Sequence variants of a nanobody against a bleomycin resistance protein

The target was the bleomycin resistance protein from Rhodobacterales.

Target sequence: MAPISFLETAPIFRSYDEAKARDFYIDWLGFEVSFEHRFAPELPLYMGVQRAGFVLHLSEHHGDATPGSTAFVRMTGIEDFHDEILARPNRNNRPGLDRMPWGLQVEVTDPFGNRIRFCE

Starting nanobody, numbered sequentially along the chain: QVQLQESGGGLVQAGGSLRLSCTTSGFVSFILYSSWFRQAPGEEREFVGAITALSGRTDYADSVKGRFTISRDNAKNTFYLQMNSLKTEDTAVYYCARAIVRSRVKLEEVWGQGTQVTVSS

The two are predicted to dock like this:
Amino acid sequence: MAPISFLETAPIFRSYDEAKARDFYIDWLGFEVSFEHRFAPELPLYMGVQRAGFVLHLSEHHGDATPGSTAFVRMTGIEDFHDEILARPNRNNRPGLDRMPWGLQVEVTDPFGNRIRFCE
Amino acid sequence: QVQLQESGGGLVQAGGSLRLSCTTSGFVSFILYSSWFRQAPGEEREFVGAITALSGRTDYADSVKGRFTISRDNAKNTFYLQMNSLKTEDTAVYYCARAIVRSRVKLEEVWGQGTQVTVSS
Repeated sequence: MAPISFLETAPIFRSYDEAKARDFYIDWLGFEVSFEHRFAPELPLYMGVQRAGFVLHLSEHHGDATPGSTAFVRMTGIEDFHDEILARPNRNNRPGLDRMPWGLQVEVTDPFGNRIRFCE
Repeated sequence: QVQLQESGGGLVQAGGSLRLSCTTSGFVSFILYSSWFRQAPGEEREFVGAITALSGRTDYADSVKGRFTISRDNAKNTFYLQMNSLKTEDTAVYYCARAIVRSRVKLEEVWGQGTQVTVSS
């Protein structure tokens, strides 16, 4: 009898605007686009982004995700990551590097109200 | 290997109806969209409609809105195109396609072989 095994996960966050998503995830957080898809030009975008093993899908389709979702991401190298994103221009984000009972944390909020808590 | 097969095409008089089916064989880990396209001779392939796998939302080309409906039967790994009020300009080869994400990061489009729909006046 084979044991239950959970293999791969990809959170899906609600997106409302391609340009704002790219500005935040690609230009600021340094993620790269894995794929992007539209049924036709002007229809909703579904986009995959990733960095260093963290995979996230961003959907403009109504009903694919609940707005304002949060992800907790355990990582290494958080001090370098914090320095990197503070060195990039972003008028809406200046996250701190905070000592929490569970480790050092950087929390970011995207333009749509979704949050990521990076923690080491 | 994932494969798609259309069925249900044929000859129909204008004003009539047809239902196309698209069945998937092979293992699929994550389907993003299931869609229909069509191509008339000498023309570019055009989008007809699609249904999202997660929410089941549908989108249609303006030329078919109100006449065509996409549905699915996940237990049979099949999705459908119900075509009503057919017009001669609907004559084309109809292709089903699925956008599939593999390993969470790789988009792959899989296409069927096509089925002819001919609408006579």

None of these binders was made or assayed, and all structures and effects on binding are predictions.

The first step changed binder arginine 104 to valine in CDR3, which was expected to enhance affinity. Arginine had lain against target Glu8, Thr9, Ala10 and Val55, hydrogen bonding to the Thr9 backbone and, through its own backbone, to His57. Valine gave up the Thr9 bond but kept most of the packing and the His57 bond, and its backbone gained a bond to Glu8. A compact, branched side chain may suit a segment held by its main chain. This variant became the parent sequence, the basis for subsequent substitutions and comparisons.

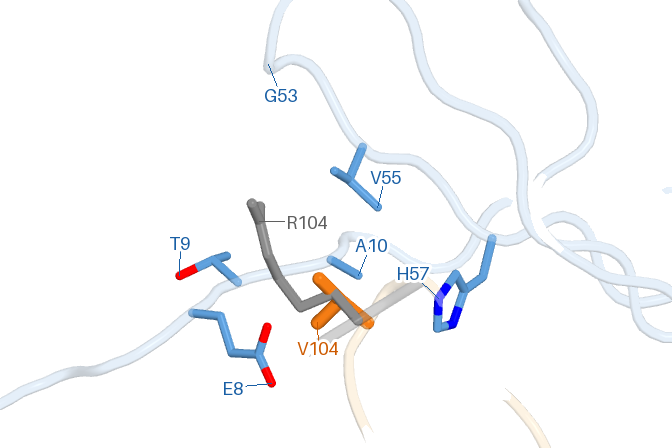
Arginine 104 to valine, with the old side chain in gray, the new one in orange and target residues, including Glu8, Ala10, Val55 and His57, in blue. Here and below, any dashes link polar atoms that lie close in one sampled model; some don't hold up in repeat predictions, and the text doesn't count them.

The second step combined tyrosine 33 to tryptophan, serine 35 to glutamate and arginine 57 to isoleucine, and was computed to be unfavorable. In CDR1, Trp33 stayed on target Phe39 but exchanged His61 for His37 and Tyr46, while Glu35 added a hydrogen bond to target His37. In CDR2, Ile57 touched target His62 as arginine had. The added contacts did not explain the loss, although two larger side chains may have crowded Phe39.

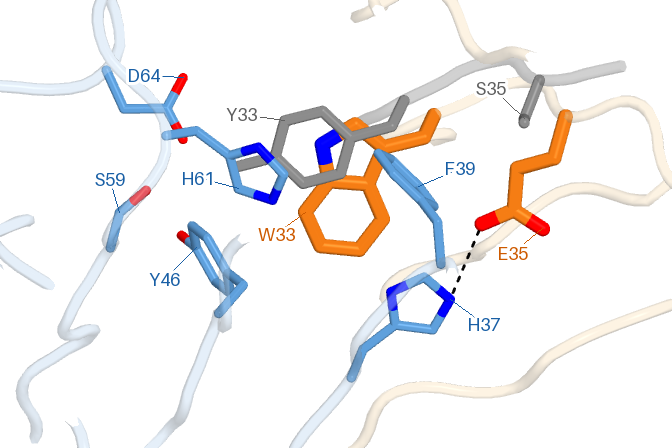
Tyrosine 33 to tryptophan and serine 35 to glutamate, near target His37, Phe39, Tyr46 and His61.

Changing valine 105 to isoleucine left predicted affinity about the same. Both side chains rested on target Ser34 and Val55, so the extra carbon found no new partner on these strands. The parent sequence kept valine.

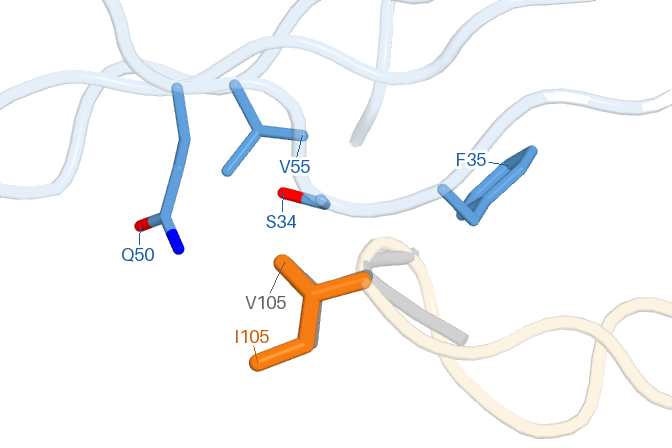
Valine 105 to isoleucine, beside target Ser34, Phe35, Gln50 and Val55.

Three CDR3 substitutions, alanine 99 to aspartate, lysine 106 to histidine and glutamate 109 to glycine, were together expected to reduce affinity. Gly109 lost the glutamate's hydrogen bond and packing with target His37. Asp99 formed its own bond to that histidine but left target Phe39, and position 106 still only grazed target Phe35. Moving the carboxylate may have been a poor exchange, or glycine may have loosened the loop; the effects were not separated.

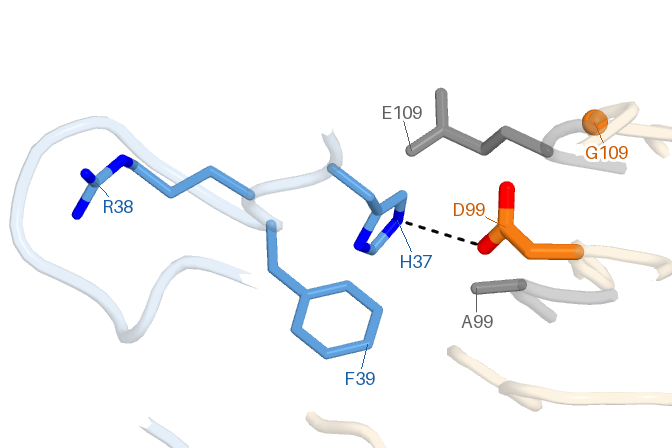
Alanine 99 to aspartate and glutamate 109 to glycine, with target His37, Arg38 and Phe39.

The fifth step, tyrosine 33 to glutamate, was computed to be favorable. The tyrosine had packed against target Phe39 and His61. Glutamate retained the Phe39 contact and hydrogen bonded to target His37, while binder Thr52 gained a bond to His61. Glutamate probably fitted because its methylene groups could lie against an aromatic ring while its carboxylate accepted a bond from the imidazole. Target His37 now had two acidic partners, binder Glu33 and Glu109. The variant, carrying Glu33 and Val104, became the parent sequence.

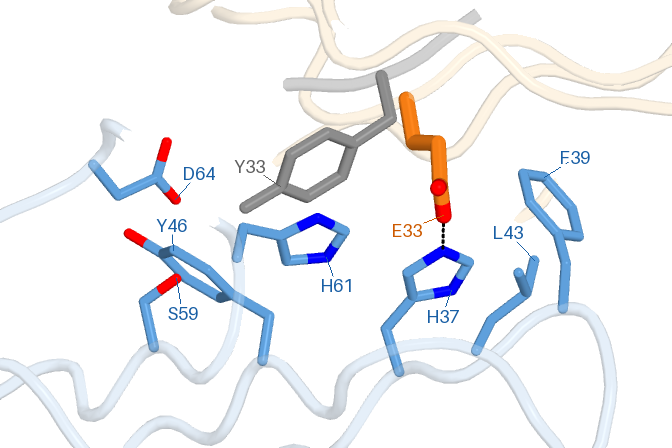
Tyrosine 33 to glutamate, among target His37, Phe39, Tyr46 and His61.

A step combining threonine 52 to aspartate, alanine 99 to valine and serine 103 to glycine was expected to reduce affinity. Asp52 left target His61 for Phe39, Val99 lost Phe39 and scarcely reached target His37, and position 103 remained at the edge of target Glu8. The binder shifted, bringing its Phe30 and Leu54 onto target Tyr46 and taking its Ser35 and Phe37 off Phe39. Disruption of the pocket around Phe39 was a plausible cause, though it could not be traced to one substitution.

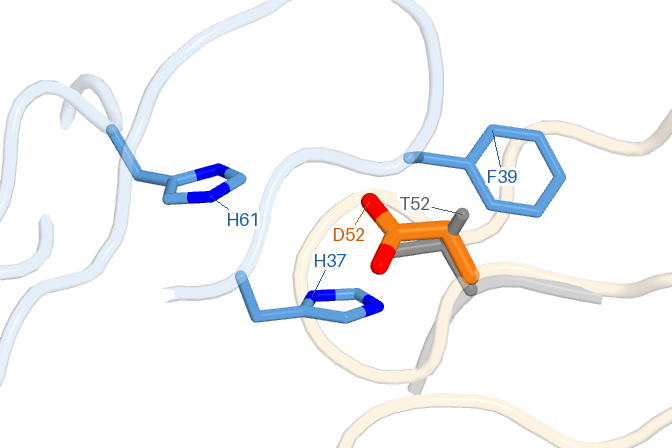
Threonine 52 to aspartate, with the old binder laid onto the new pose near target His37, Phe39 and His61.

Serine 35 to tyrosine, made alone, was computed to be unfavorable. The ring kept the serine's contact with target Phe39 and also reached Leu43. However, binder Glu33 turned from target His37 and Phe39 to His61, and binder Thr52 lost its bond to His61. A bulky residue at position 35 apparently gained its own contact by displacing a useful neighbor.

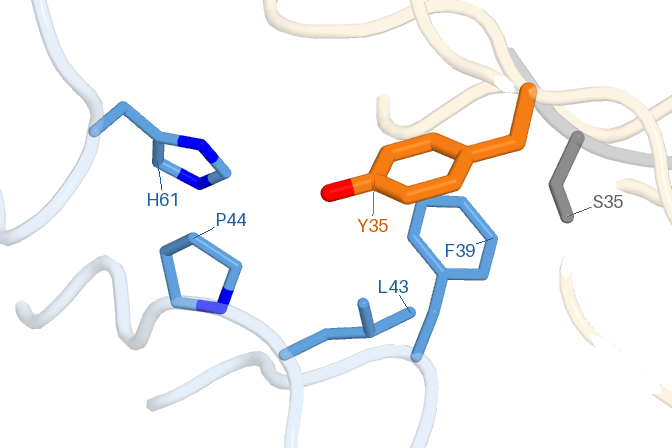
Serine 35 to tyrosine, with target Phe39, Leu43, Pro44 and His61.

In CDR2, leucine 54 to phenylalanine was computed to be neutral. Either residue lay against target Asp64, an acidic loop residue with little to offer a larger hydrophobic group. The hydrogen bond from binder Thr52 to target His61 disappeared without evident cost, and the parent sequence was retained.

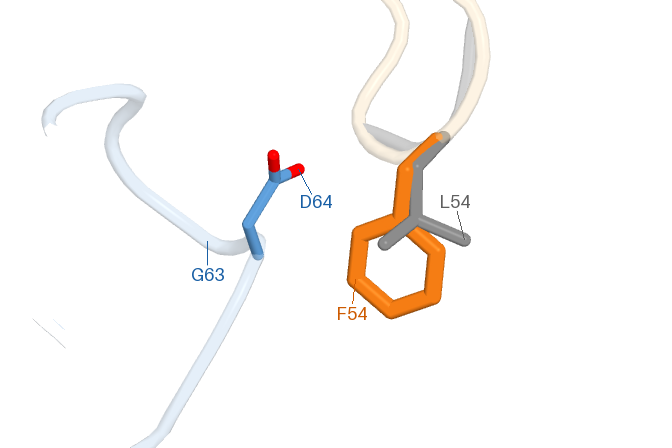
Leucine 54 to phenylalanine, next to target Gly63 and Asp64.

The ninth step introduced threonine 52 to lysine, aspartate 59 to isoleucine and alanine 99 to histidine, and was expected to reduce affinity greatly. Lys52 traded the hydrogen bond with target His61 for a salt bridge to Asp64, and Ile59 kept the contact with target Leu43. His99 touched target His37 but no longer Phe39. Binder Ala97 also lost Phe39, binder Leu54 left Asp64, and the Val104 backbone lost its bond to target Glu8. The salt bridge evidently did not compensate. One possible reading was that histidine was too large for the alanine's site.

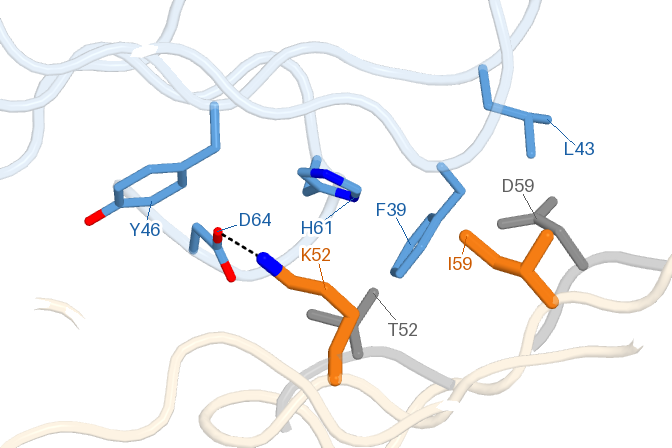
Threonine 52 to lysine and aspartate 59 to isoleucine, near target Leu43, His61 and Asp64.

Threonine 52 to methionine, arginine 57 to serine and lysine 106 to proline were jointly computed to be strongly unfavorable. The original residues had contacted target His61, His62 and, marginally, Phe35, respectively. The variant could not be placed reliably on the target, so its contacts offered no explanation. Proline may have distorted CDR3, or methionine may have fitted poorly beside His61.

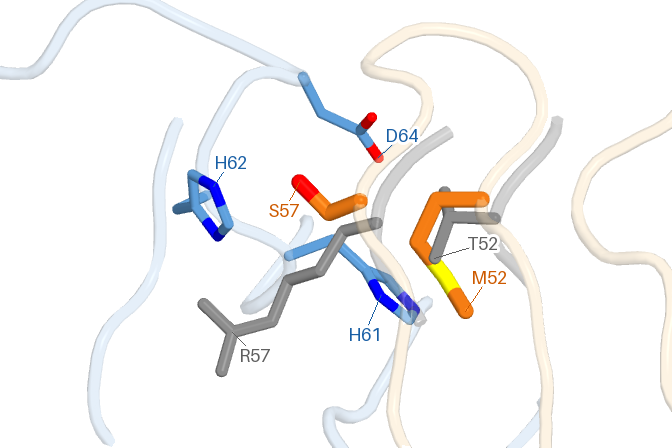
Threonine 52 to methionine and arginine 57 to serine, with target His61, His62 and Asp64.

With aspartate 59 to proline, no appreciable change in affinity was expected. Proline leaned on target Leu43 as aspartate had, suggesting that this contact did not require a charge. Binder Thr52 again lost its bond to target His61. The substitution was not carried forward.

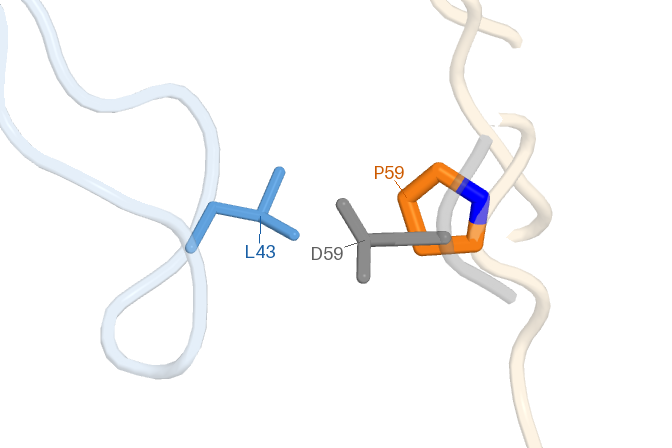
Aspartate 59 to proline, beside target Leu43.

Arginine 57 to serine, this time alone, was computed to be neutral and was not retained. A hydrogen bond to the backbone of target His62 replaced the arginine's packing on that residue, while the bond between binder Thr52 and target His61 lapsed. Since serine was tolerated, the large loss in the tenth step more likely arose from Met52, Pro106 or the combination.

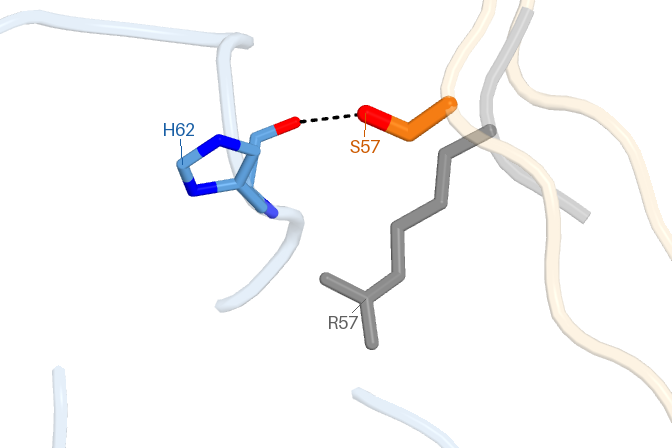
Arginine 57 to serine, beside target His62.

The thirteenth step, serine 55 to glycine, had essentially no effect on predicted affinity. The serine had hydrogen bonded to the backbone of target His62, whereas glycine made no lasting contact, and binder Thr52 lost its bond as well. Hydrogen bonds to this target loop seemed to contribute little, perhaps because water could replace them. The parent sequence kept serine.

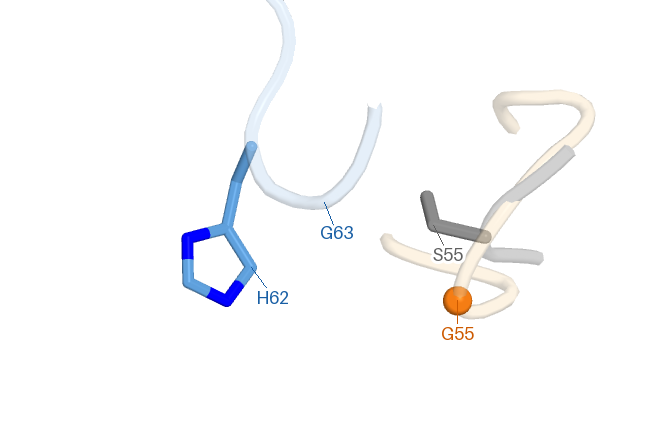
Serine 55 to glycine, near target His62 and Gly63.

Changing serine 103 to arginine was computed to be neither favorable nor unfavorable. Serine had hardly reached target Glu8, while arginine packed against it and formed a salt bridge. Among other changes, binder Val104 lost its backbone bond to Glu8 and binder Val105 left target Ser34. Gains and losses may have cancelled, and arginine was not adopted.

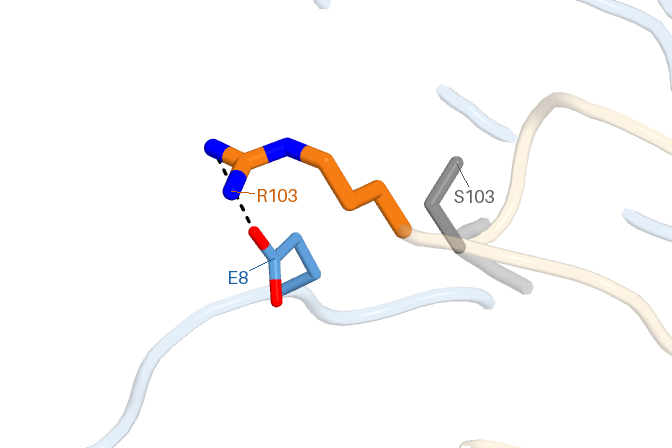
Serine 103 to arginine, with target Glu8.

Valine 104 to isoleucine was expected to leave affinity about where it was. Isoleucine reproduced the backbone bonds to target Glu8 and His57 and the packing on Glu8, Thr9, Ala10 and Val55. Either beta-branched residue appeared to serve, and valine stayed in the parent sequence.

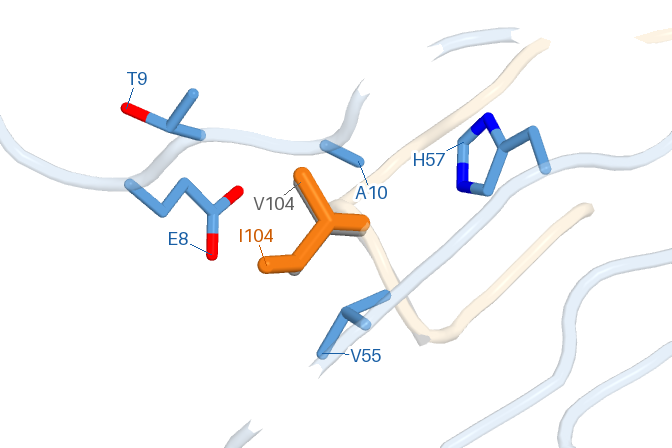
Valine 104 to isoleucine, against target Glu8, Thr9, Ala10, Val55 and His57.

The sixteenth step combined serine 34 to arginine, alanine 97 to glycine and valine 104 to isoleucine, and a large reduction in affinity was expected. Ile104 preserved its contacts and had been neutral alone, which pointed to the other two substitutions. Gly97 lacked the methyl group that had touched target Phe39. Binder position 34 made no stable target contact before or after, so any harm from arginine was probably indirect, perhaps through the nanobody's own packing.

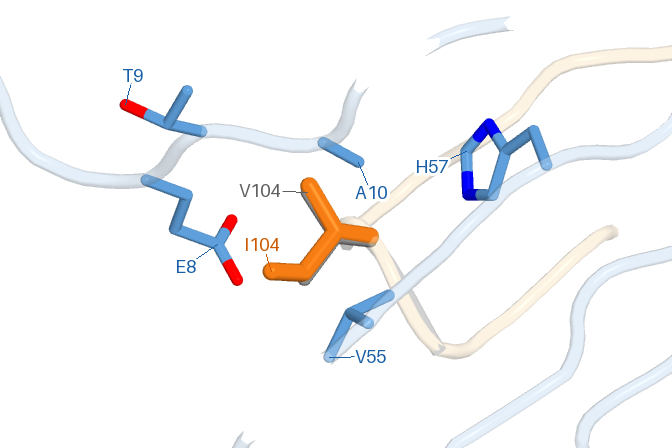
Valine 104 to isoleucine in the triple variant, with target Glu8, Ala10, Val55 and His57.

Together, alanine 50 to glycine, leucine 54 to phenylalanine and serine 103 to alanine were computed to be highly unfavorable. Binder positions 50 and 103 made only glancing contacts in either form, and Phe54 added target Ile12 and Tyr46 to its Asp64 contact. Binder Val104 lost its bond to target Glu8 and binder Val105 left target Ser34, but both losses had also occurred in the neutral fourteenth step. The contacts therefore did not account for the size of the effect. As Phe54 alone had been neutral, the other substitutions were probably involved.

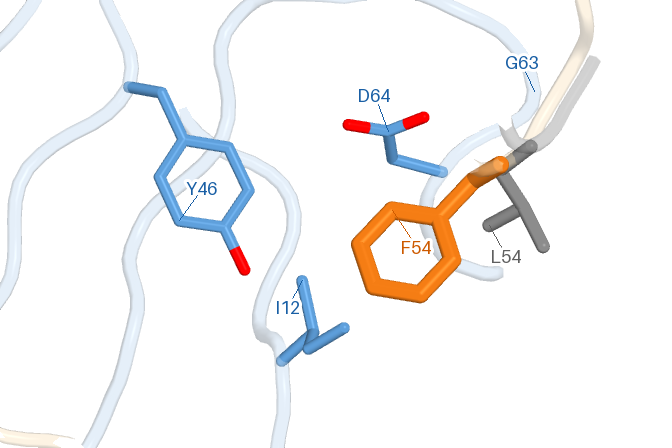
Leucine 54 to phenylalanine in the triple variant, with target Ile12, Tyr46, Gly63 and Asp64.

The eighteenth step brought together threonine 52 to valine, valine 101 to leucine and valine 105 to tyrosine, and was expected to enhance affinity. Val52 kept the packing on target His61 without the hydrogen bond, which earlier steps had suggested was dispensable. Leu101 settled against target Phe35 and His57, where valine had only brushed His57. Tyr105 held target Val55 and exchanged Ser34 for Gln50. Fuller coverage of the target strands by CDR3 may explain the gain, although none of the three substitutions was examined alone. All three were carried forward.

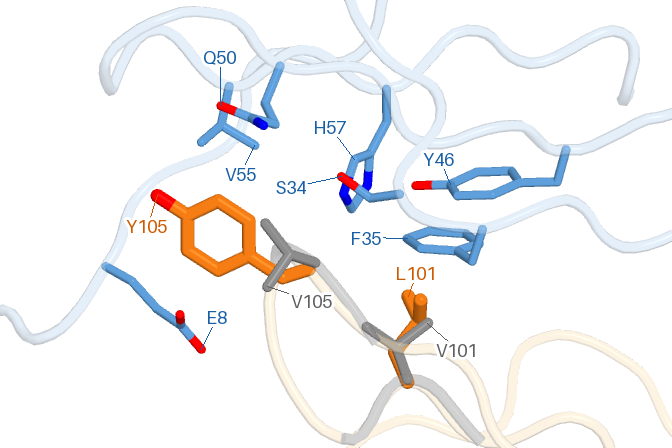
Valine 105 to tyrosine and valine 101 to leucine, near target Phe35, Gln50, Val55 and His57.

This variant was the best overall and was expected to have much higher affinity than the starting nanobody. It differed from the start by Glu33, Val52, Leu101, Val104 and Tyr105, and its interface was modelled with confidence.

Final sequence: QVQLQESGGGLVQAGGSLRLSCTTSGFVSFILESSWFRQAPGEEREFVGAIVALSGRTDYADSVKGRFTISRDNAKNTFYLQMNSLKTEDTAVYYCARAILRSVYKLEEVWGQGTQVTVSS

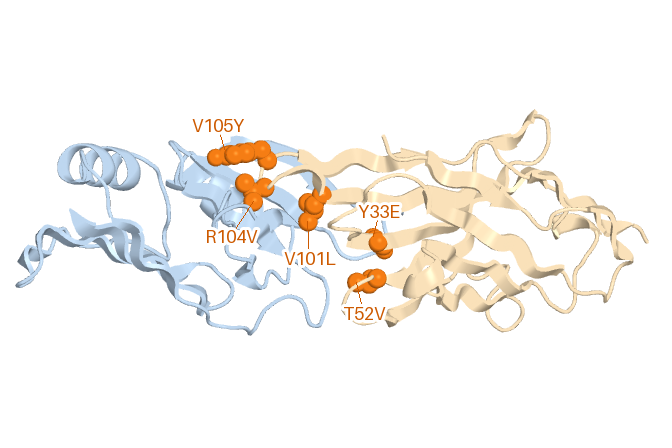
The whole final complex, with the target in pale blue, the binder in pale orange and the side chains that differ from the start as orange spheres.

Overall, the predictions favored a binder built around target His37 and Phe39. His37 was best served by hydrogen bonds with glutamates at binder positions 33 and 109, with Leu32 and Leu107 packed alongside. Phe39 sat against binder Phe37 and the small Ser35, Ala97 and Ala99. Across target Phe35, Gln50, Val55 and His57, the favored CDR3 carried Leu101 and Tyr105, introduced together with Val52, and a branched aliphatic residue at position 104 whose backbone bonded to target Glu8 and His57. Single substitutions at CDR2 positions 54, 55, 57 and 59 were tolerated without benefit, and neither variant with a new salt bridge, to target Glu8 or Asp64, was computed to be favorable. The predictions argued against bulk at binder position 35 and, on the weaker evidence of combined substitutions, against enlarging Ala99, placing arginine at 34 or proline at 106, or reducing Ala50, Ala97 or Glu109 to glycine.